The target is an EthD domain-containing protein from Actinomycetes. The site we are looking at is a patch of helices and adjoining loops, where nonpolar side chains lie among polar ones and exposed backbone. There are no binding measurements here: every structure and outcome is a computed prediction.

Here is the target: MPKGVLLVESRPSSPDRLDEFNKWYEEVHIPEVLALEGFVSARRLRPLDGDGPIVTIYDVDGEDLGAVASGLSSAARNGAFTWSDSMQMDPPPAMRFLEETPER

And here is the starting binder, an antibody Fv numbered sequentially along each chain: VH: QVELVQSGAEVKKPGESLKISCKGSGYGASNLLIGWVRQAPGKGLEWMGIIILKNGITRYSPSFQGQVTISADKSISTAYLQWSSLKASDTAMYYCATIDYDTAALGYWGQGTLVTVSS VL: DIALTQPASVSGSPGQSITISCTGTSSDIGGGVKVSWYQQHPGKAPKLMIYDVSKRPSGVSNRFSGSKSGNTASLTISGLQAEDEADYYCSSVKGILTPGVFGGGTKLTVL

Folding the sequences together gives this model.
């Protein structure tokens, strides 16, 4: 099956809310995203030097990765996710869908 | 379309264990999100909890945390609701329903399982 | 306990419009919190009538409409028919893995 990733860069609303943000992200947000068709697994990464956003990488697969991406957009737009004000929204999280390159 | 078929009615005594089931069928049944809802006789609806069939992640309403166990067997697209020790106050109709991943609403409902607990 | 307050009963004559209210705190129903409405006939499982405050699932009559203002959601049934006689429940939900809350329910009688 075609495979790819969703790469998300996000930050807490303020430094003193980092623990609240991480707890919500890991216990609430990631499970809700992983409930969507095509989302397989997730891992969270922090900068080694402590400077910069927290990175969440979702492994995705499906016959149509465009449909997987559209499913995420639809769920967010329709209010499927439980949001937290501990996540910075100005600027909003940066997101990129990426597909694996074909074998030669 | 998805269908939910629940296990049959149960008559039990206080202190007994019980596990009731909710089986999904149709396209996408292995990826269902299932909510459990309780309705005591003559009373309203109460949210109990939620499970993702494909990975077994659960969430409970605060009043049901520690009172019941929600589980799944993804190989047969089935969710379970389980008591280790029934009380008379557990007498109720128990519904399972699909949670629409776009809207979070309870879309398709099982027929219900009546559980009666009396001495 | 019951987090959302509904009237215990409402009644109307065929052809009339009726409205059922659902009120809670700002955290339970205010802001962007999603509201759904369920119809339950005696002995039957509930049926989804309204989701996301005001949207109807496929197959639900446009006689059913929903709205929300502040901390109160409303279900309006226009052109009341005998088959509309049932119990109606509001529910609020914040996401697909956050168990919602139900209102206490409203018995609709069609006279």

At the outset, the heavy chain covers the target from Glu27 to Phe39 and reaches across to Ser74 and Asn78, while the light chain meets target Pro31, Glu32, Ala80 and Thr82. Each mutant is built on the best design so far, the incumbent, and compared with it.

We begin with heavy-chain Thr103Ser and light-chain Lys94Gln. It seems from the prediction that this pair is unfavorable to binding. Thr103, in CDR-H3, only grazes target Asn78, and Lys94, in CDR-L3, hydrogen-bonds to target Thr82 through its backbone, as glutamine also could. The mutant cannot be placed reliably, and these contacts do not explain the loss.

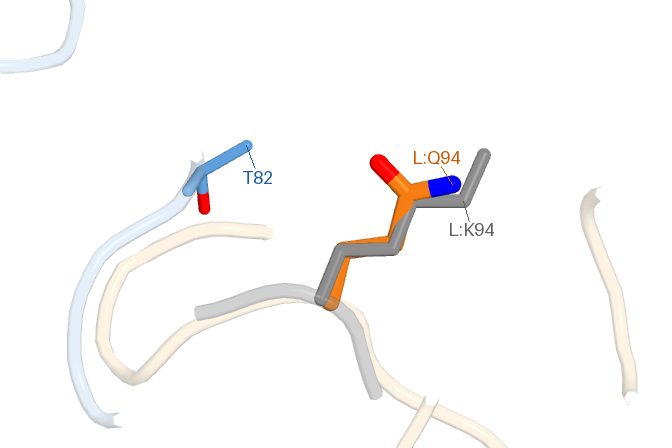
Light-chain Lys94Gln beside target Thr82, with the old side chain gray, the new one orange and the target blue. Dashes in these pictures mark polar contacts in a single prediction; a bond that most other predictions lack is treated as absent in the text.

The change to heavy-chain Lys54Phe and light-chain Thr98Tyr is predicted to hurt binding badly. Lys54, in CDR-H2, hydrogen-bonds to the backbone of target Leu34, Leu36 and Phe39, while Thr98 bonds to target Thr82. No dependable complex emerges. Lysine suits the free carbonyls at a helix end, which phenylalanine cannot satisfy, and tyrosine may be too long to replace threonine, so either could be responsible.

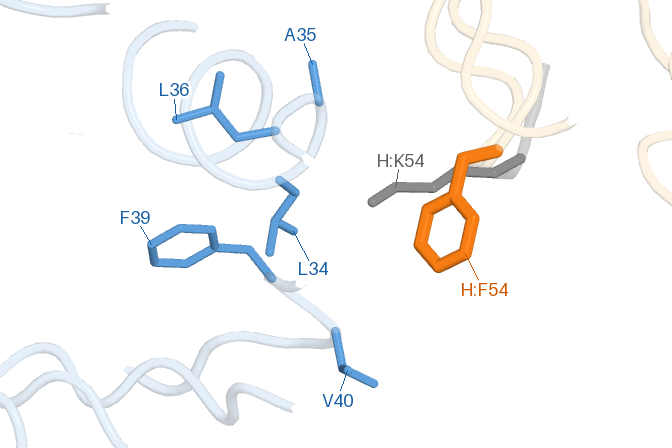
Heavy-chain Lys54Phe with target Leu34, Ala35, Leu36 and Phe39.

If heavy-chain Leu33Asp is made, the binder is expected to bind far worse. This CDR-H1 leucine rests against target Ala35, and with aspartate the antibody has no clear placement. An alanine methyl offers a carboxylate nothing in exchange for the water it sheds, which probably explains the penalty.

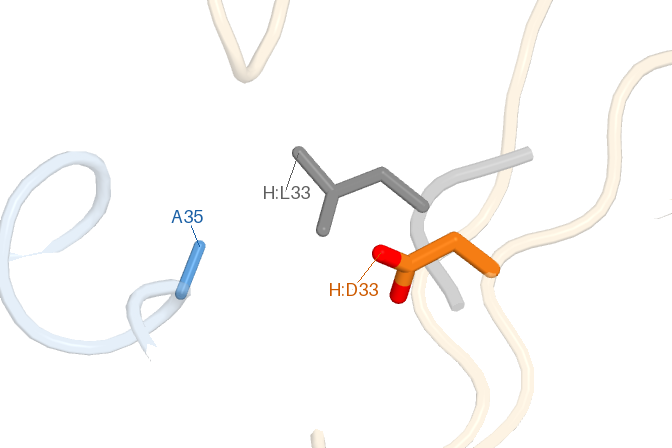
Heavy-chain Leu33Asp next to target Ala35.

If the binder is given heavy-chain Asp102Phe, it will likely bind worse, according to the prediction. Asp102, in CDR-H3, hydrogen-bonds to target Ser74 and lies against target Asn78. Where the phenylalanine would sit is uncertain, but a bulky ring with no polar group seems a poor partner for those residues.

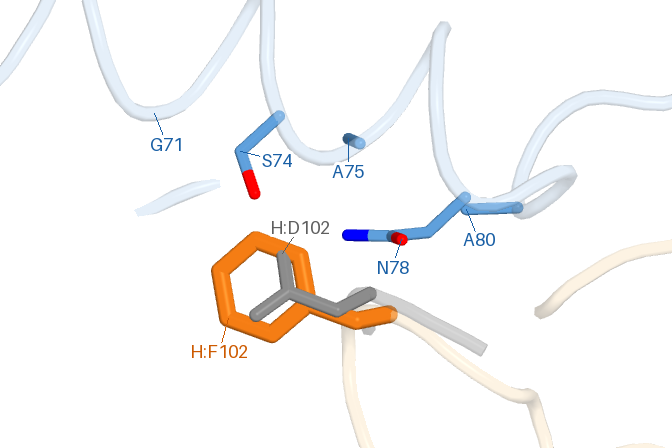
Heavy-chain Asp102Phe near target Ser74, Ala75 and Asn78.

Carrying heavy-chain Asp102Phe together with light-chain Ile96Lys, the binder is severely impaired in predicted binding. Ile96, in CDR-L3, nestles against target Glu32 and Ala80 and shares a backbone hydrogen bond with that alanine. The mutant's arrangement is unresolved. Since Asp102Phe alone costs less, the lysine appears to add damage, suggesting that this spot prefers nonpolar packing despite the nearby glutamate.

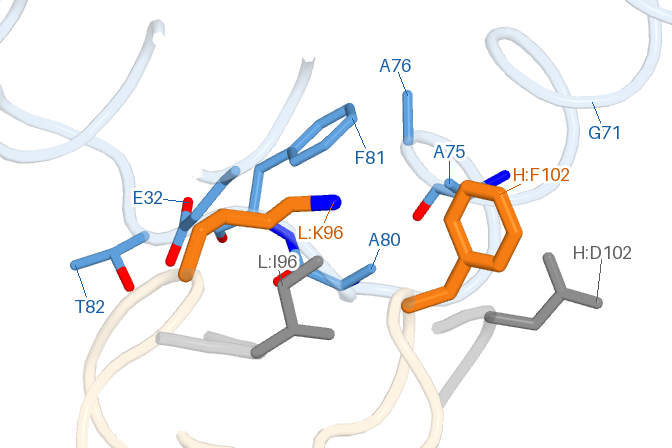
Light-chain Ile96Lys and heavy-chain Asp102Phe, overlaid on the incumbent's pose, with target Glu32, Ala75 and Ala80.

It seems that light-chain Asp52Gln, placed in the incumbent, is favorable to modelled binding. The CDR-L2 aspartate has no lasting contact, whereas glutamine touches target Asn78 and hydrogen-bonds to it, plausibly because it is longer and can donate as well as accept.

The rest of the interface adjusts. Heavy-chain Tyr101 gains a bond to the backbone of target Leu36 and contact with target Ala80, and the backbone of heavy-chain Asp102 bonds to target Asn78. Meanwhile heavy-chain Leu33 leaves target Ala35, and the bonds from heavy-chain Lys54 to target Leu36 and light-chain Lys94 to target Thr82 disappear. This mutant becomes the incumbent.

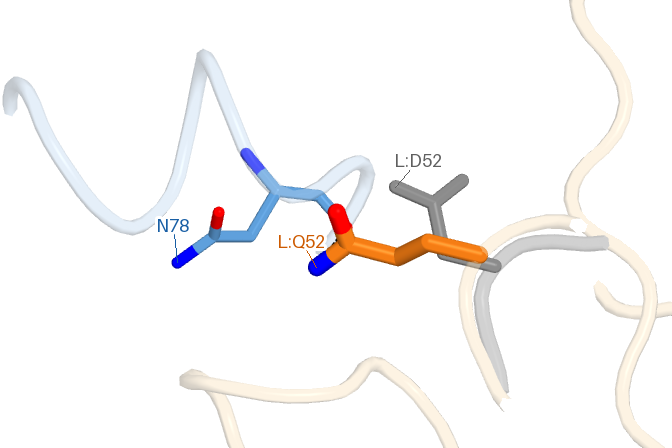
Light-chain Asp52Gln beside target Asn78.

The light-chain Lys94Val change is computed to be about neutral for binding. Both side chains merely skim target Gly79, Phe81 and Thr82, so the charge seems dispensable. Heavy-chain Leu33 and Lys54 recover their lost contacts, but light-chain Gln52 loses its bond to target Asn78, perhaps an even trade. We keep the lysine.

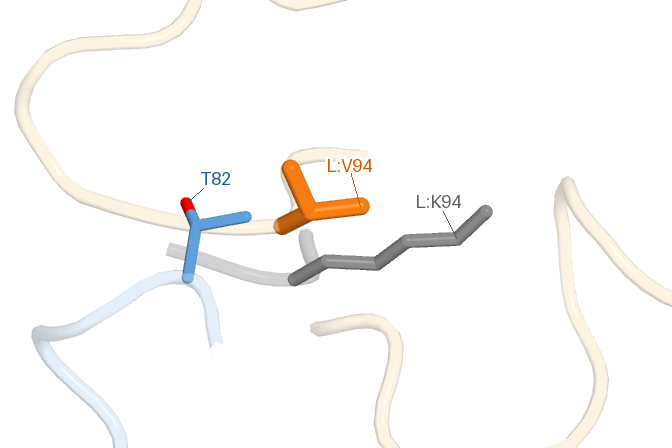
Light-chain Lys94Val beside target Thr82.

If heavy-chain Tyr101Met and light-chain Ile96Asn are made, the binder is predicted to bind much worse. Tyr101, in CDR-H3, bonds to the backbone of target Glu32 and Leu36 and lies among target Ala35, Leu36, Ala75 and Ala80. Methionine lacks its hydroxyl, and asparagine puts a polar group where Ile96 meets target Glu32 and Ala80. With both changed and no trustworthy structure, we cannot divide the blame.

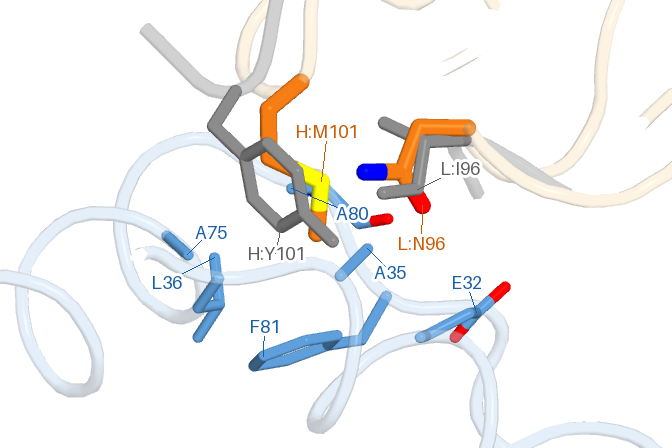
Heavy-chain Tyr101Met and light-chain Ile96Asn with target Glu32, Leu36 and Ala80.

Given heavy-chain Tyr101Ala alone, the binder is expected to bind much as before. Alanine only brushes the surface that tyrosine covers, but neighbors may compensate. Heavy-chain Leu33 replaces heavy-chain Ile52 against target Ala35, and heavy-chain Asp102 trades its backbone bond to target Asn78 for bonds to target Ser74 and the Ala75 backbone. We keep the tyrosine, although its apparent dispensability shifts suspicion in the previous mutant toward light-chain Ile96Asn.

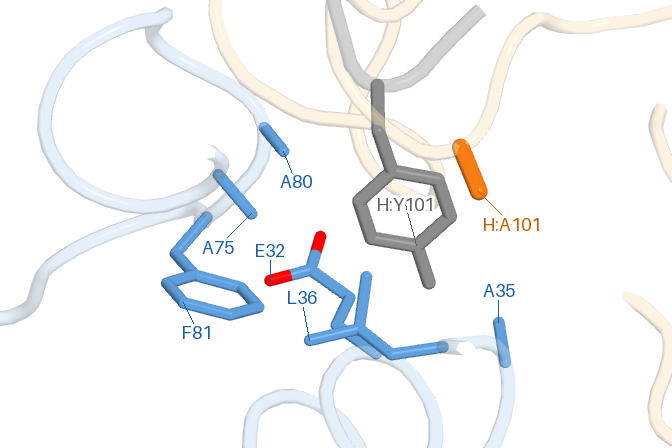
Heavy-chain Tyr101Ala among target Ala35, Leu36, Ala75 and Ala80.

Carrying heavy-chain Asn31Tyr and light-chain Leu97Ile, the binder is impaired in computed binding relative to the incumbent. Asn31, in CDR-H1, hydrogen-bonds to target Glu37, while tyrosine finds no stable partner. In CDR-L3, isoleucine still leans on target Pro31 and Glu32 but loses leucine's backbone bond to Glu32, possibly because branching near the backbone shifts the loop. Either lost bond could matter.

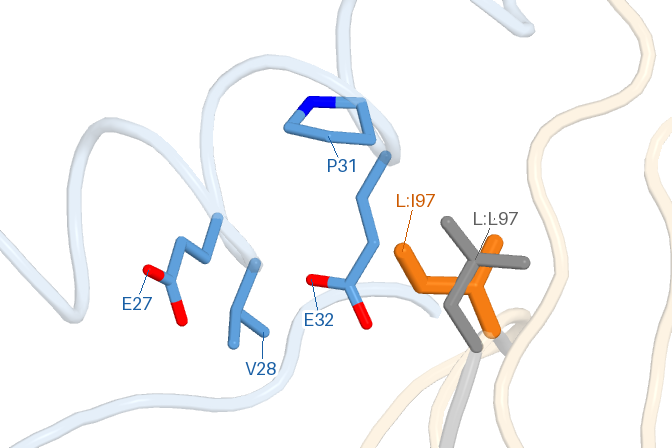
Light-chain Leu97Ile with target Pro31 and Glu32.

It seems that heavy-chain Tyr101Pro and Ala104Val, placed together in the incumbent, are favorable to predicted binding. Proline gives up tyrosine's hydrogen bonds but still presses on target Leu36, and valine settles against target Ala80, which alanine scarcely reaches. Heavy-chain Leu33 regains target Ala35, and heavy-chain Lys54 its bond to target Leu36. Proline may stiffen CDR-H3 while valine fills a gap, though their contributions cannot be separated. Both are carried forward.

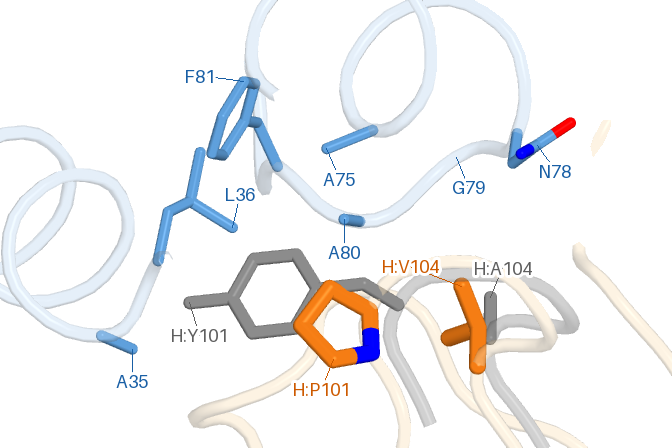
Heavy-chain Tyr101Pro and Ala104Val with target Leu36, Asn78, Gly79 and Ala80.

The light-chain Pro57Ala change is essentially neutral for modelled binding. Neither residue at this CDR-L2 position keeps contact with the target, which presumably explains the indifference. The proline stays.

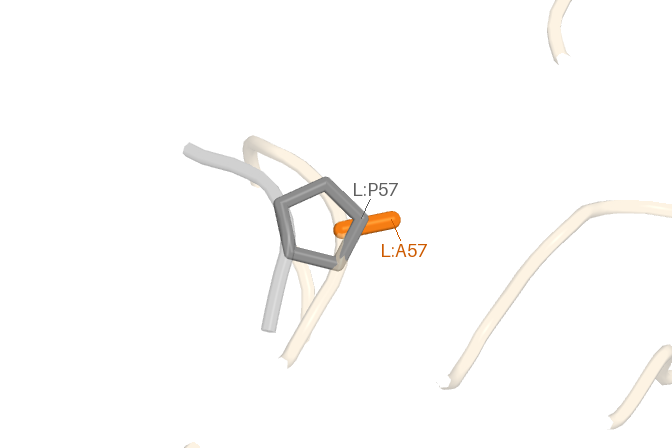
Light-chain Pro57Ala, with no target residue close enough to draw.

If heavy-chain Ile57Asn and light-chain Gly95Glu are made, the binder is expected to bind far worse. Ile57, in CDR-H2, covers the nonpolar ring of target Pro31, while Gly95, in CDR-L3, sits lightly against target Glu32 and the loop from Gly79 to Thr82. The mutant finds no convincing placement. Asparagine may weaken the packing, and glutamate may crowd that loop or repel target Glu32.

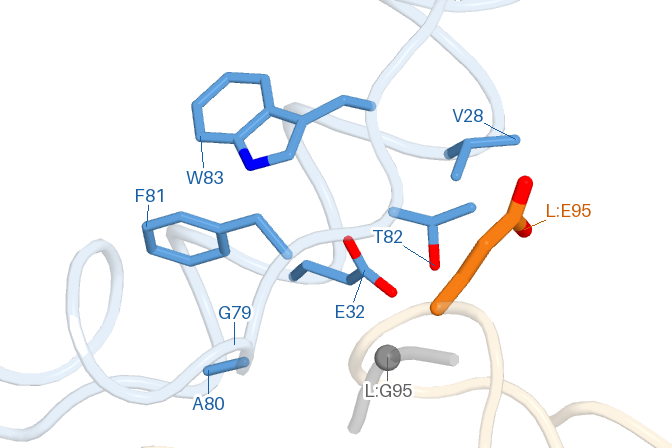
Light-chain Gly95Glu, overlaid on the incumbent's pose, with target Glu32, Ala80, Phe81 and Thr82.

If the binder is given heavy-chain Ile52Val and light-chain Thr98Ser, the prediction is that it will bind better. Each substitution trims one carbon. Valine, in CDR-H2, keeps the contact with target Ala35, and serine, in CDR-L3, keeps the hydrogen bond to target Thr82, while heavy-chain Asp102 loses its backbone bond to target Asn78. The contacts do not account for the gain. This mutant becomes the incumbent.

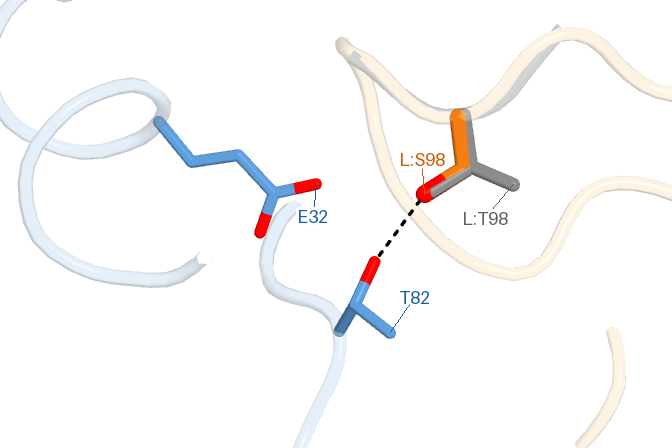
Light-chain Thr98Ser with target Glu32 and Thr82.

Carrying heavy-chain Gly56Ser, the binder is about unchanged in predicted binding. Neither residue at this CDR-H2 position engages the target consistently. Light-chain Lys94 regains its backbone bond to target Thr82 without evident benefit, and we keep the glycine.

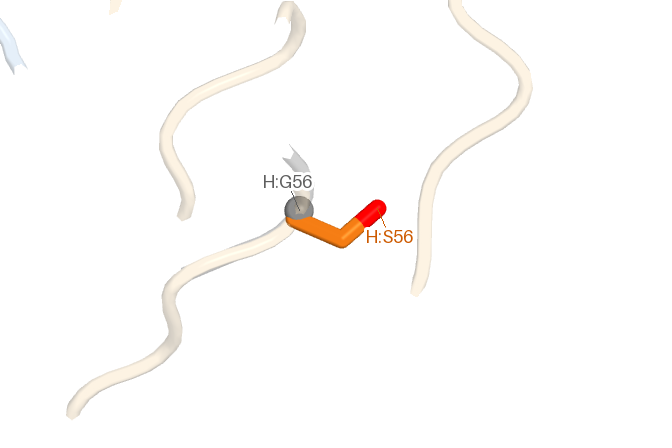
Heavy-chain Gly56Ser, with no target residue close enough to draw.

The best design therefore carries heavy-chain Ile52Val, Tyr101Pro and Ala104Val with light-chain Asp52Gln and Thr98Ser, and it is predicted to bind far better than the start, through a confidently modelled interface.

Here is its sequence: VH: QVELVQSGAEVKKPGESLKISCKGSGYGASNLLIGWVRQAPGKGLEWMGIIVLKNGITRYSPSFQGQVTISADKSISTAYLQWSSLKASDTAMYYCATIDPDTVALGYWGQGTLVTVSS VL: DIALTQPASVSGSPGQSITISCTGTSSDIGGGVKVSWYQQHPGKAPKLMIYQVSKRPSGVSNRFSGSKSGNTASLTISGLQAEDEADYYCSSVKGILSPGVFGGGTKLTVL

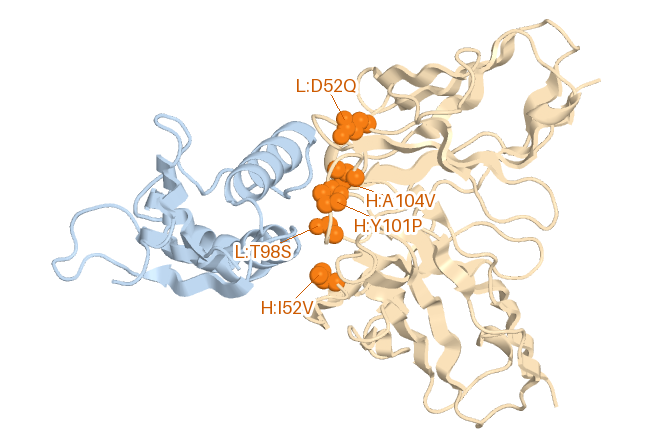
The final complex, with the target pale blue, the binder pale orange and side chains that differ from the start as orange spheres.

So what does this target want? The predictions favor modest nonpolar side chains on its nonpolar spots: heavy-chain Leu33 and Val52 on target Ala35, heavy-chain Ile57 and light-chain Leu97 on target Pro31, heavy-chain Pro101 on target Leu36, and heavy-chain Val104 and light-chain Ile96 on target Ala80. A large aromatic at heavy-chain 101 appears unnecessary.

Around these, they favor hydrogen-bonding partners: heavy-chain Lys54 for the target's backbone at the helix end, heavy-chain Asp102 for target Ser74 and Asn78, light-chain Gln52 for the backbone of that asparagine, and a small hydroxyl side chain at light-chain 98 for target Thr82.

They argue most directly against aspartate at heavy-chain 33, phenylalanine at heavy-chain 102 and lysine at light-chain 96. More tentatively, because the evidence comes from paired substitutions, they advise keeping aromatic rings out of the hydrogen-bonding positions, keeping polar groups out of the packing positions, and leaving light-chain Gly95 small.